Substitutions in a minibinder against ribonuclease VapC

The target was ribonuclease VapC from the Terrabacteria group.

Target sequence: MIYFDTSALVKLVCEEPETKALRAWMDERPTAGRATSSLARVELIRAVRHEGDAAIRLASMILVELDNVTMTFDLLDTAGALPFQLKSLDAIHLTSAMRFRGDLEAFVTYDRRLATAAHDAGLPVAAPA

Starting binder: KKKKKKKKIDLKDFAEEVKVLIKVMPKEFQEIIEELLEFIEESADDGYITKEEFDYYGDELMKMARRANPPEAEAILLFYLLFKEAFEEEEEEE

The predicted pose of the binder on its target:
Amino acid sequence: MIYFDTSALVKLVCEEPETKALRAWMDERPTAGRATSSLARVELIRAVRHEGDAAIRLASMILVELDNVTMTFDLLDTAGALPFQLKSLDAIHLTSAMRFRGDLEAFVTYDRRLATAAHDAGLPVAAPA
Amino acid sequence: KKKKKKKKIDLKDFAEEVKVLIKVMPKEFQEIIEELLEFIEESADDGYITKEEFDYYGDELMKMARRANPPEAEAILLFYLLFKEAFEEEEEEE
């Protein structure tokens, strides 16, 4: 299982310096499941809507192909109890990815604070570039 | 002389942004979110939300989520996070 936070998903929607490396890295792992938080449906649209309708459509297509970790009360309680200094949204990504810990091949993020917290939590962090 | 300045969020701007953001969600989900927006709008007389009001509404939303069925609970929790994030962006953090 590969988990993507919103910073990683933005690179798939918007052409950025890391986009080619990220896509190549994903193409090398065609059988891995791909997931994000159900929160990412809203967060990604917020991040890319100023790029125009084509970016919104591409974001929507990407989100349809991902498994979504459902937001529950237990998940929010766990996120709030994390021993890391993270924004609420990043803590939710980290907690959501931890649900796949035994099956998690990579936690993909380009946010340095979240990457540090994920590494300290024992997750296999990746930021292909 | 400086007065202590409380941060507020503009409820009209918040509601407009939320409605745009949730368009990618199922219609049933959107209807739940729109009802929650109406609840907040009817409770906030001046069109702004203070820190104390945010804490009150957040607490009520969490109570509602605890009693709701899983699909409705997810919608309420997502609304709470959008509400919280909007308030954090209006505050100067750290």
């Amino acid at each position: 299982m590969i988990y993507f936070d919103t910073s990683a998903l933005v690179k798939l929607v918007c052409e950025e310096p890391e986009t080619k490396a990220l896509r190549a890295w994903m193409d090398e792992r065609p059988t891995a499941g791909r997931a994000t938080s159900s929160l990412a449906r809203v967060e990604l649209i917020r991040a890319v809507r100023h790029e125009g309708d084509a970016a919104i459509r591409l974001a929507s297509m990407i989100l349809v192909e991902l498994d979504n970790v459902t937001m529950t009360f237990d998940l929010l309680d766990t996120a709030g109890a994390l021993p890391f200094q993270l924004k609420s949204l990043d803590a939710i990504h980290l907690t959501s990815a931890m649900r796949f810990r035994g099956d998690l091949e990579a936690f993909v993020t380009y946010d340095r604070r979240l990457a540090t917290a994920a590494h300290d939590a024992g997750l296999p962090v990746a930021a292909p570039a | 002389k400086k007065k202590k300045k409380k941060k507020k969020i503009d409820l009209k701007d918040f509601a407009e942004e939320v409605k745009v953001l949730i368009k990618v969600m199922p219609k049933e989900f959107q209807e739940i979110i729109e009802e929650l927006l109406e609840f907040i709008e009817e409770s906030a007389d001046d069109g702004y939300i203070t820190k104390e009001e945010f804490d009150y509404y957040g607490d009520e939303l969490m109570k509602m989520a605890r009693r709701a069925n899983p699909p409705e609970a997810e919608a309420i929790l997502l609304f709470y996070l959008l509400f919280k994030e909007a308030f954090e962006e209006e505050e100067e953090e750290e």

Nothing here was measured: every structure and every effect on binding is a computed prediction.

Design 1. With F79M, the binder was predicted to hold the target less avidly than its parent, the starting design. Phe79, in the binder's fourth helix, had made no steady target contact, yet the variant found no reliable pose. The contacts did not explain this, though the ring may have supported the binder's own fold. The parent was kept.

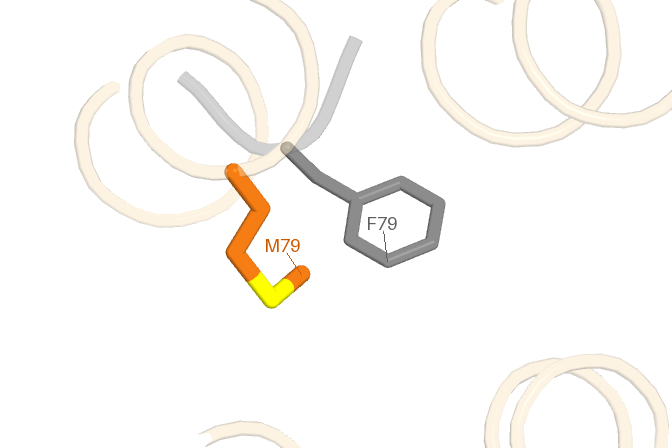
F79M, with no target residue near enough to draw; in close-ups the old side chain is gray, the new one orange and target residues blue. Here and below, any dashes link polar atoms that lie close in one sampled model; only those that persist from model to model count as bonds in the text.

Design 2. For E34K/L81F, the computed change in binding was an increase, and this design became the parent. Position 34, in the second helix, made no steady target contact with either side chain. In the fourth helix, Leu81 had packed against the target's Met71, Leu76 and Ile92; Phe81 kept these and added Leu39 and Leu89. Fuller coverage of this hydrophobic patch was a plausible cause, although the two substitutions arrived together.

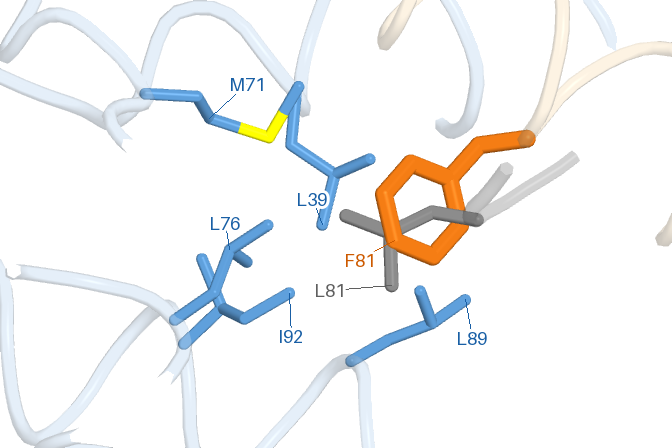
L81F with target residues Leu39, Met71, Leu76, Leu89 and Ile92.

Design 3. Carrying L21Y/L82K, the design was predicted to be a far weaker binder, and was dropped. Leu21, in the first helix, had rested on the target's Arg41, and Leu82, in the fourth, on its Val42 and Arg46. The variant had no dependable pose. Lysine may have been repelled by Arg46, or tyrosine may have been too bulky.

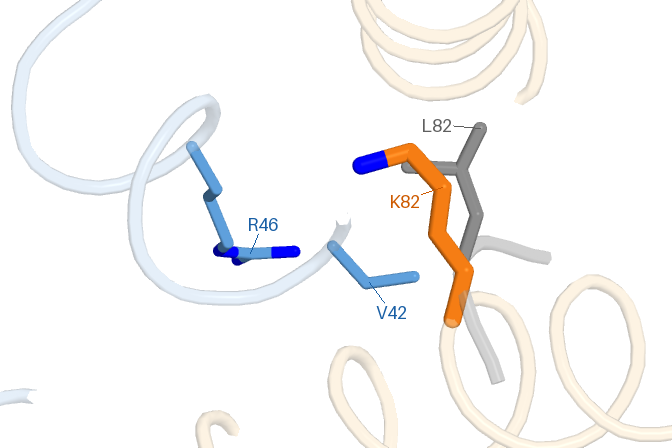
L82K with target residues Val42 and Arg46.

Design 4. In predicted binding, the E17A/F81A variant was severely impaired, and the parent stayed. Glu17, in the first helix, had formed salt bridges with the target's Arg46 and Arg49, while Phe81 had covered the hydrophobic patch. Alanine offers neither the charge nor the reach for those roles. No convincing complex emerged, and the loss could not be divided between the two positions.

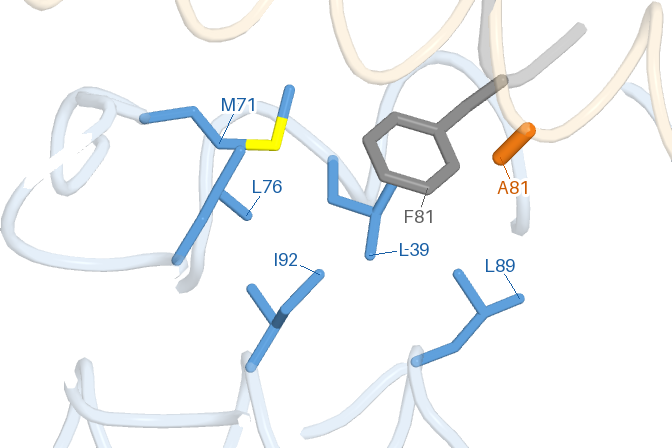
F81A laid onto the parent's pose, with target residues Leu39, Met71, Leu76, Leu89 and Ile92.

Design 5. With E17D, the binder was expected to attach about as firmly as before. Aspartate, one methylene shorter than glutamate, kept both salt bridges to the target's Arg46 and Arg49 and gave up only some packing on Arg49. The flexible arginines seemed able to meet a carboxylate at either length. Glu17 was retained.

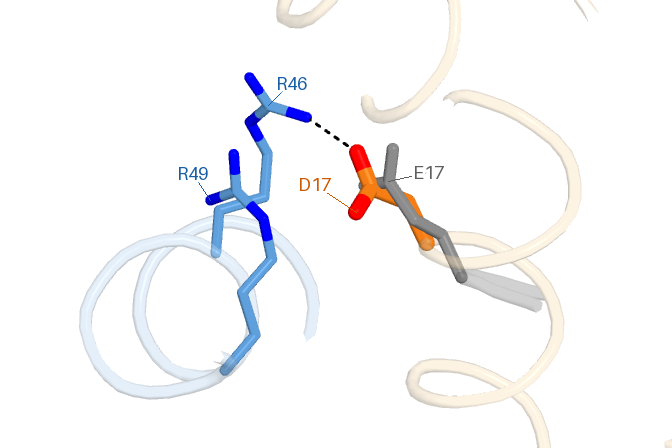
E17D with target residues Arg46 and Arg49.

Design 6. F81L brought a large loss of predicted affinity and was discarded. The ring's contacts with the target's hydrophobic patch gave way to an uncertain pose, showing that Phe81 mattered in this parent. Yet the starting design had docked with Leu81 and differed from this variant only by having Glu34 in place of Lys34, so the contacts did not account for so steep a fall.

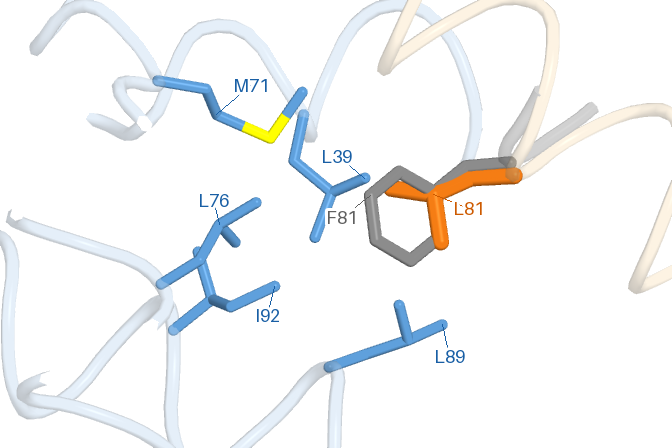
F81L laid onto the parent's pose, with target residues Leu39, Met71, Leu76, Leu89 and Ile92.

Design 7. With E74D/L78Y, the modelled binder held the target far less avidly, had no trustworthy pose and was set aside. Both positions lay in the fourth helix. Glu74 had hydrogen-bonded to the target's Ser38 and the backbone of its Met71, and packed on Thr70. Leu78 had sat against the target's Val42 and Met71. Aspartate may have fallen short of these relatively fixed hydrogen-bond partners, and tyrosine may have crowded the leucine's space.

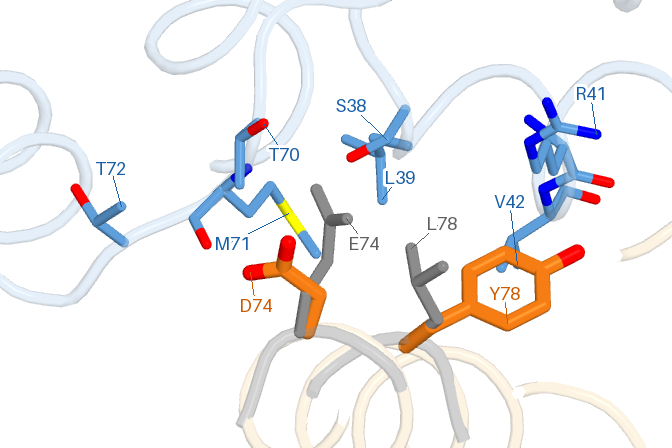
E74D/L78Y laid onto the parent's pose, with target residues including Ser38, Val42, Thr70 and Met71.

Design 8. The computed effect of L82H/E85F was an increase in binding, and both substitutions were carried forward. His82 still packed on the target's Arg46 but no longer on Val42. One turn along the helix, Glu85 had touched the target's Arg46 and Leu89; Phe85 kept those partners and added Leu39 and Val42. A ring probably suited this partly hydrophobic surface better than a carboxylate, particularly with the target's Glu43 nearby, but neither substitution was tested alone.

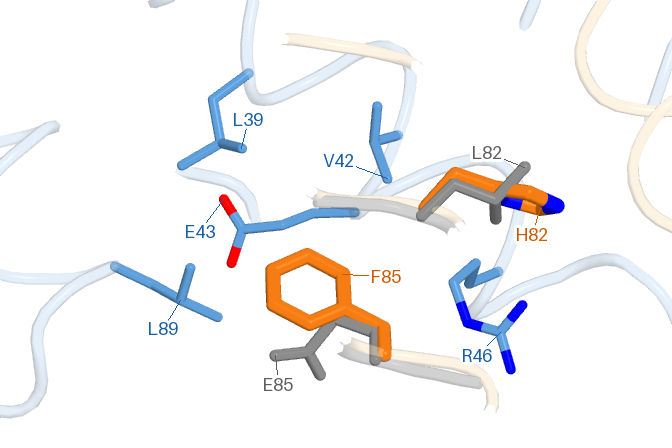
L82H/E85F with target residues Leu39, Val42, Glu43, Arg46 and Leu89.

Design 9. Carrying K3Y, the design was predicted to bind much like its parent, which stayed in place. Lys3, in the binder's N-terminal tail, had no steady partner, and tyrosine only grazed the target's Lys87. A few contacts lapsed elsewhere, including the salt bridge from Glu17 to the target's Arg46, with no clear net effect.

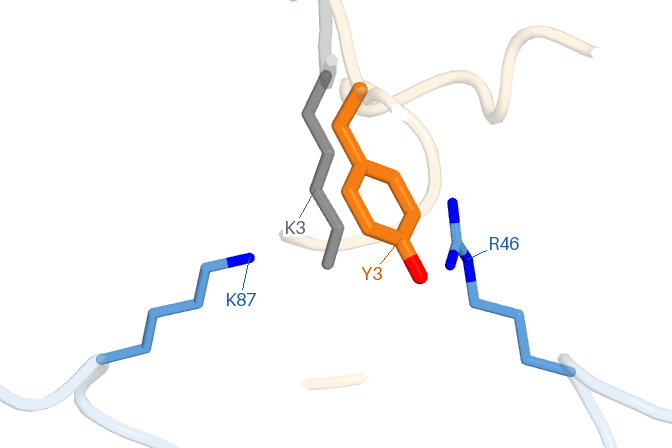
K3Y with target residues Arg46 and Lys87.

Design 10. The F85K/A86D variant was greatly impaired in predicted binding and was not kept. Of the ring's partners on the target, Lys85 retained only Leu89, losing Leu39, Val42 and Arg46. Ala86 had brushed that arginine, whereas Asp86 made no steady contact. The pose shifted, and the binder's Glu17 lost its salt bridge to the target's Arg49. Replacing a well-packed ring with a positive charge near Arg46 was a likely contributor.

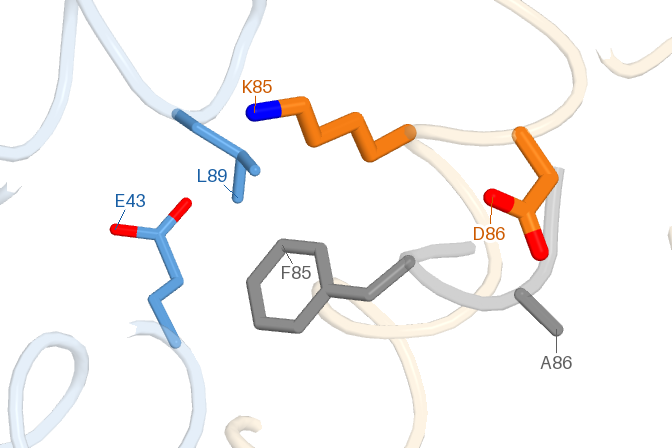
F85K/A86D with the parent laid onto the new pose, showing target residues Glu43 and Leu89.

Design 11. With P26I/E74Y, the binder was expected to attach much less firmly, and the parent stood. Pro26, in the loop after the first helix, had leaned on the target's Arg41. No reliable pose remained. Tyrosine probably could not reproduce the hydrogen bonds from Glu74 to the target's Ser38 and Met71 backbone, and removing the proline may also have loosened the loop.

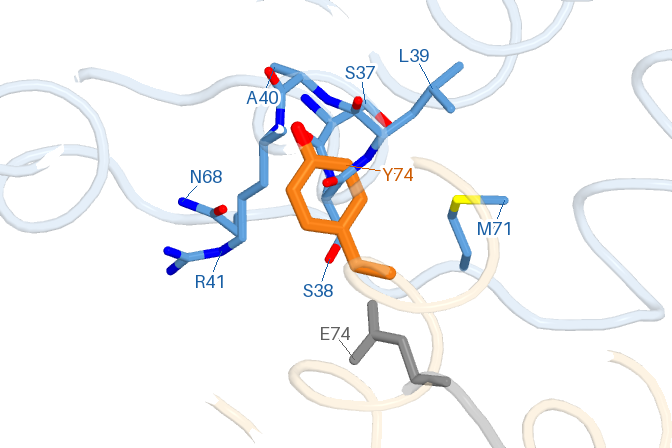
E74Y laid onto the parent's pose, with target residues including Ser38, Arg41 and Met71.

Design 12. E17A/F85N gave a steep loss of predicted affinity and was rejected. It removed the carboxylate that paired with the target's Arg46 and Arg49, along with the ring that lay across its Leu39, Val42, Arg46 and Leu89. The variant could not be placed with confidence. Both substitutions took a partner from Arg46, so their effects may have compounded.

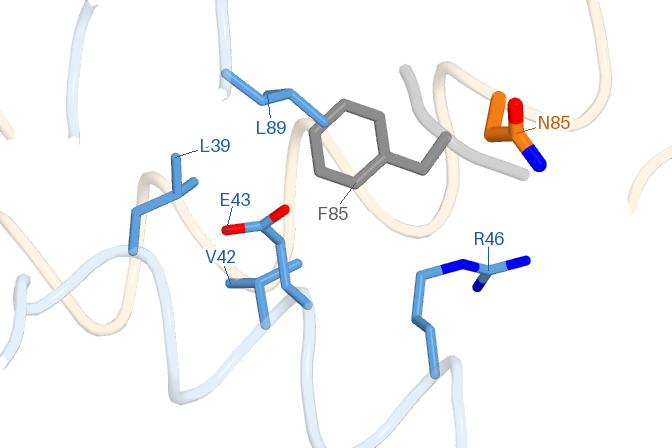
F85N laid onto the parent's pose, with target residues Leu39, Val42, Glu43, Arg46 and Leu89.

Design 13. With K23T, the binder was predicted to hold the target about as avidly as before. Lys23, late in the first helix, had shared a backbone hydrogen bond with the target's Ser60, whereas threonine made only glancing contact with Ser60 and Ile56. This position appeared to contribute little, and the lysine stayed.

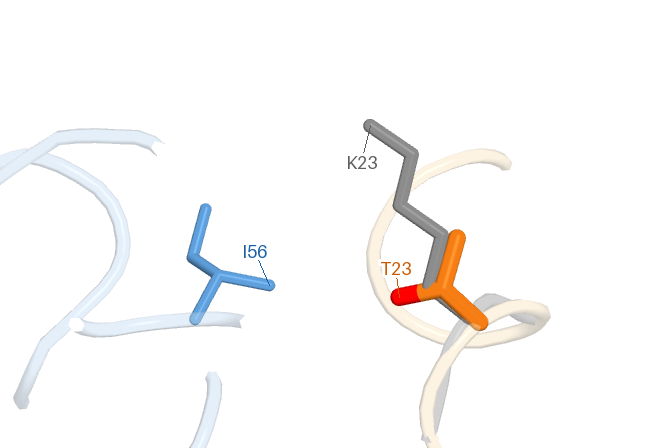
K23T with target residue Ile56.

Design 14. For F81I, computed binding increased, and the variant became the parent. Ile81 kept the target's Leu39 and Met71, gave up Leu76, Leu89 and Ile92, and reached its Phe84. Nearby, the binder's Glu88 gained contact with the target's Leu86, while Phe85 left Leu39. Broader coverage was therefore not the whole story at position 81. With a ring now at 85, a compact, branched side chain may have let the helix settle better.

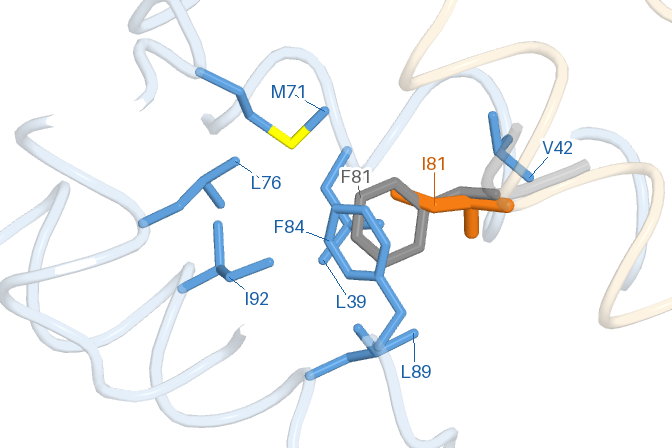
F81I with target residues including Leu39, Met71, Leu76 and Phe84.

Design 15. Carrying E90A, the design was predicted to be a stronger binder and took over as parent. Position 90, just past the fourth helix, had no steady target contact before or after, so the contacts offered no explanation. Removing one charge from the glutamate-rich tail may have eased repulsion within the binder.

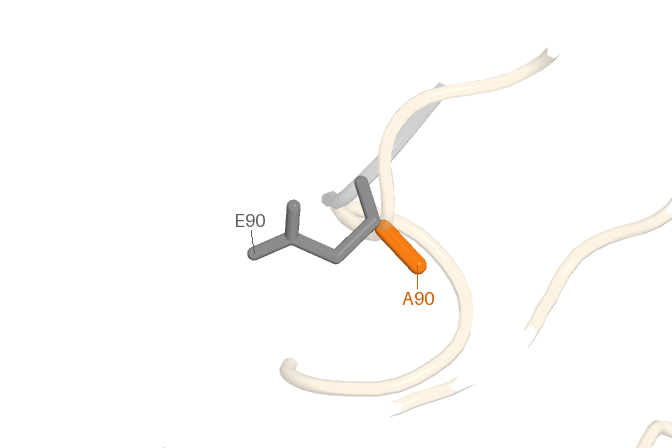
E90A, with no target residue near enough to draw.

Design 16. Predicted binding of the P71V/F85N variant was badly impaired, and it was dropped. Binder position 71, at the start of the fourth helix, made no steady target contact as proline or valine. Phe85 had packed on the target's Val42, Glu43, Arg46, Leu86 and Leu89, of which Asn85 kept only Arg46. The binder's Leu77 and Tyr80 also lost the target's Phe84. Losing the ring was the likelier cause, though the proline may have helped shape the helix.

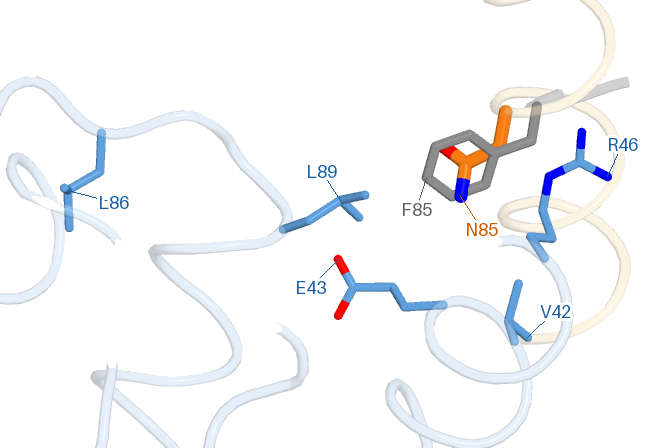
F85N with target residues Val42, Glu43, Arg46, Leu86 and Leu89.

Design 17. With E17A/V20I, the binder was expected to attach less firmly, so the parent was retained. Ile20, in the first helix, packed on the target's Ile45 as valine had, but Ala17 lost both salt bridges to Arg46 and Arg49. A hydrogen bond from the binder's Lys84 to the backbone of the target's Phe84 also disappeared. The missing carboxylate was the more plausible cause, consistent with aspartate having been tolerated there.

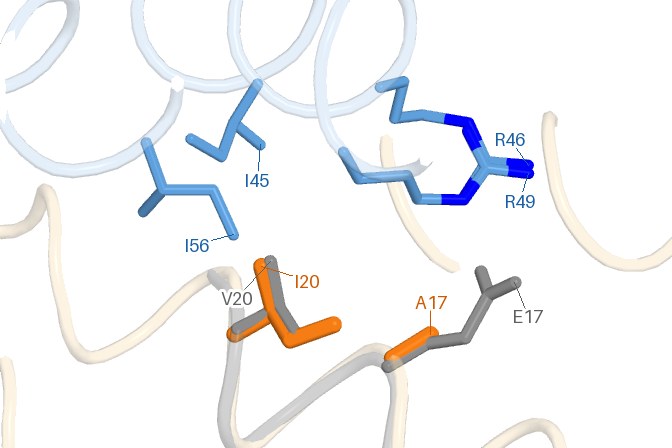
E17A/V20I with target residues Ile45, Arg46, Arg49 and Ile56.

Design 18. P26N/E74K led to a large loss of predicted affinity, left no dependable pose and was discarded. Lysine cannot accept hydrogen bonds as Glu74 could at the target's Ser38 and Met71 backbone, and asparagine replaced the proline that had packed on its Arg41. As in design 11, the loop and the glutamate changed together, so either could have been responsible.

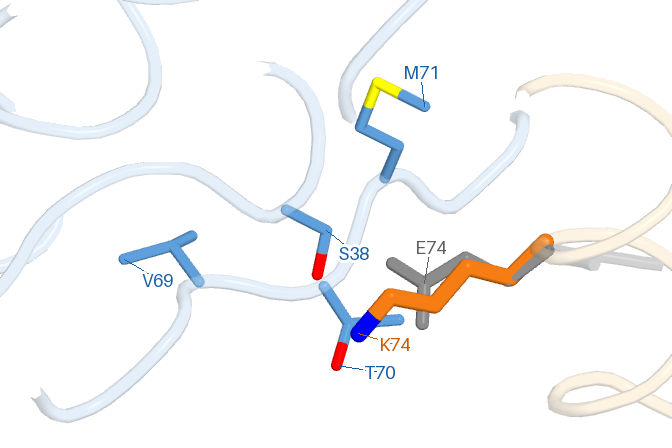
E74K laid onto the parent's pose, with target residues Ser38, Val69, Thr70 and Met71.

Design 19. With A65K/H82S, the modelled binder held the target far less avidly, and the parent was kept. Ala65, in the third helix, had packed on the target's Phe73, which lysine only skimmed, and the binder's Met62 lost that ring too. His82 had both packed on and hydrogen-bonded to the target's Arg46, whereas serine scarcely reached it or Val42. Both sites loosened, and either may have driven the decline.

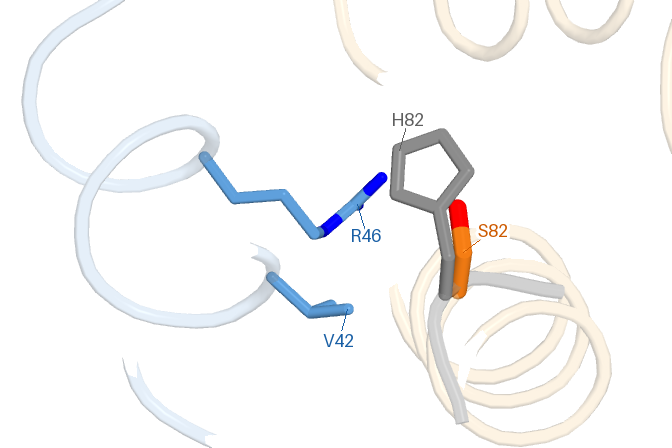
H82S with target residues Val42 and Arg46.

The best overall was design 15, which differed from the start by E34K/L81I/L82H/E85F/E90A. It was predicted to bind far better than the starting design, with a confidently modelled interface.

Final binder: KKKKKKKKIDLKDFAEEVKVLIKVMPKEFQEIIKELLEFIEESADDGYITKEEFDYYGDELMKMARRANPPEAEAILLFYIHFKFAFEEAEEEE

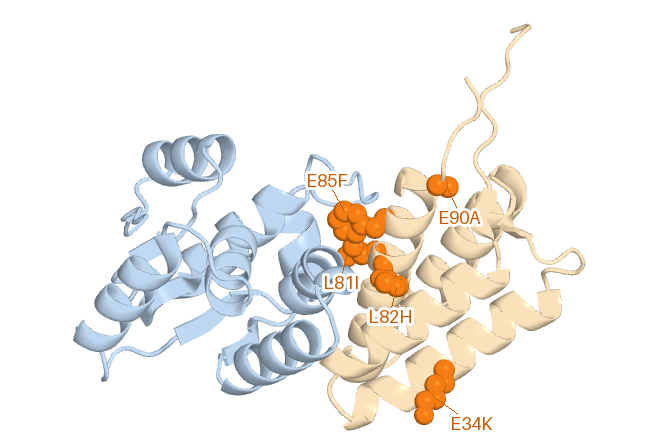
The final complex, with the target pale blue, the binder pale orange and side chains that differ from the start as orange spheres.

The predictions favored a binder whose fourth helix laid hydrophobic side chains along the target. Leu78 and Ile81 covered the target's Leu39, Val42 and Met71 between them, and Phe85 spanned its Val42, Arg46, Leu86 and Leu89. Shape seemed to matter more than size at binder position 81, where isoleucine beat phenylalanine once Phe85 was present. The binder's Val20, Leu21 and Val24 extended the packing to the target's Val42 and Ile45, while Met62, Ala65, Arg66 and Leu77 gathered around its Phe73.

The favored polar contacts were an acidic residue at binder position 17, either glutamate or aspartate, facing the target's Arg46 and Arg49, with Glu89 joining it and His82 against Arg46. Glu74 tied the binder to the target's Ser38 and Met71 backbone, and every design that replaced it fared far worse, though always with a second substitution. Also disfavored, on similarly paired evidence, were alanine at binder positions 17 or 81, lysine or serine at 82, and lysine or asparagine at 85. Positions away from the target were not necessarily neutral: the predictions favored keeping Phe79 and placing alanine at 90.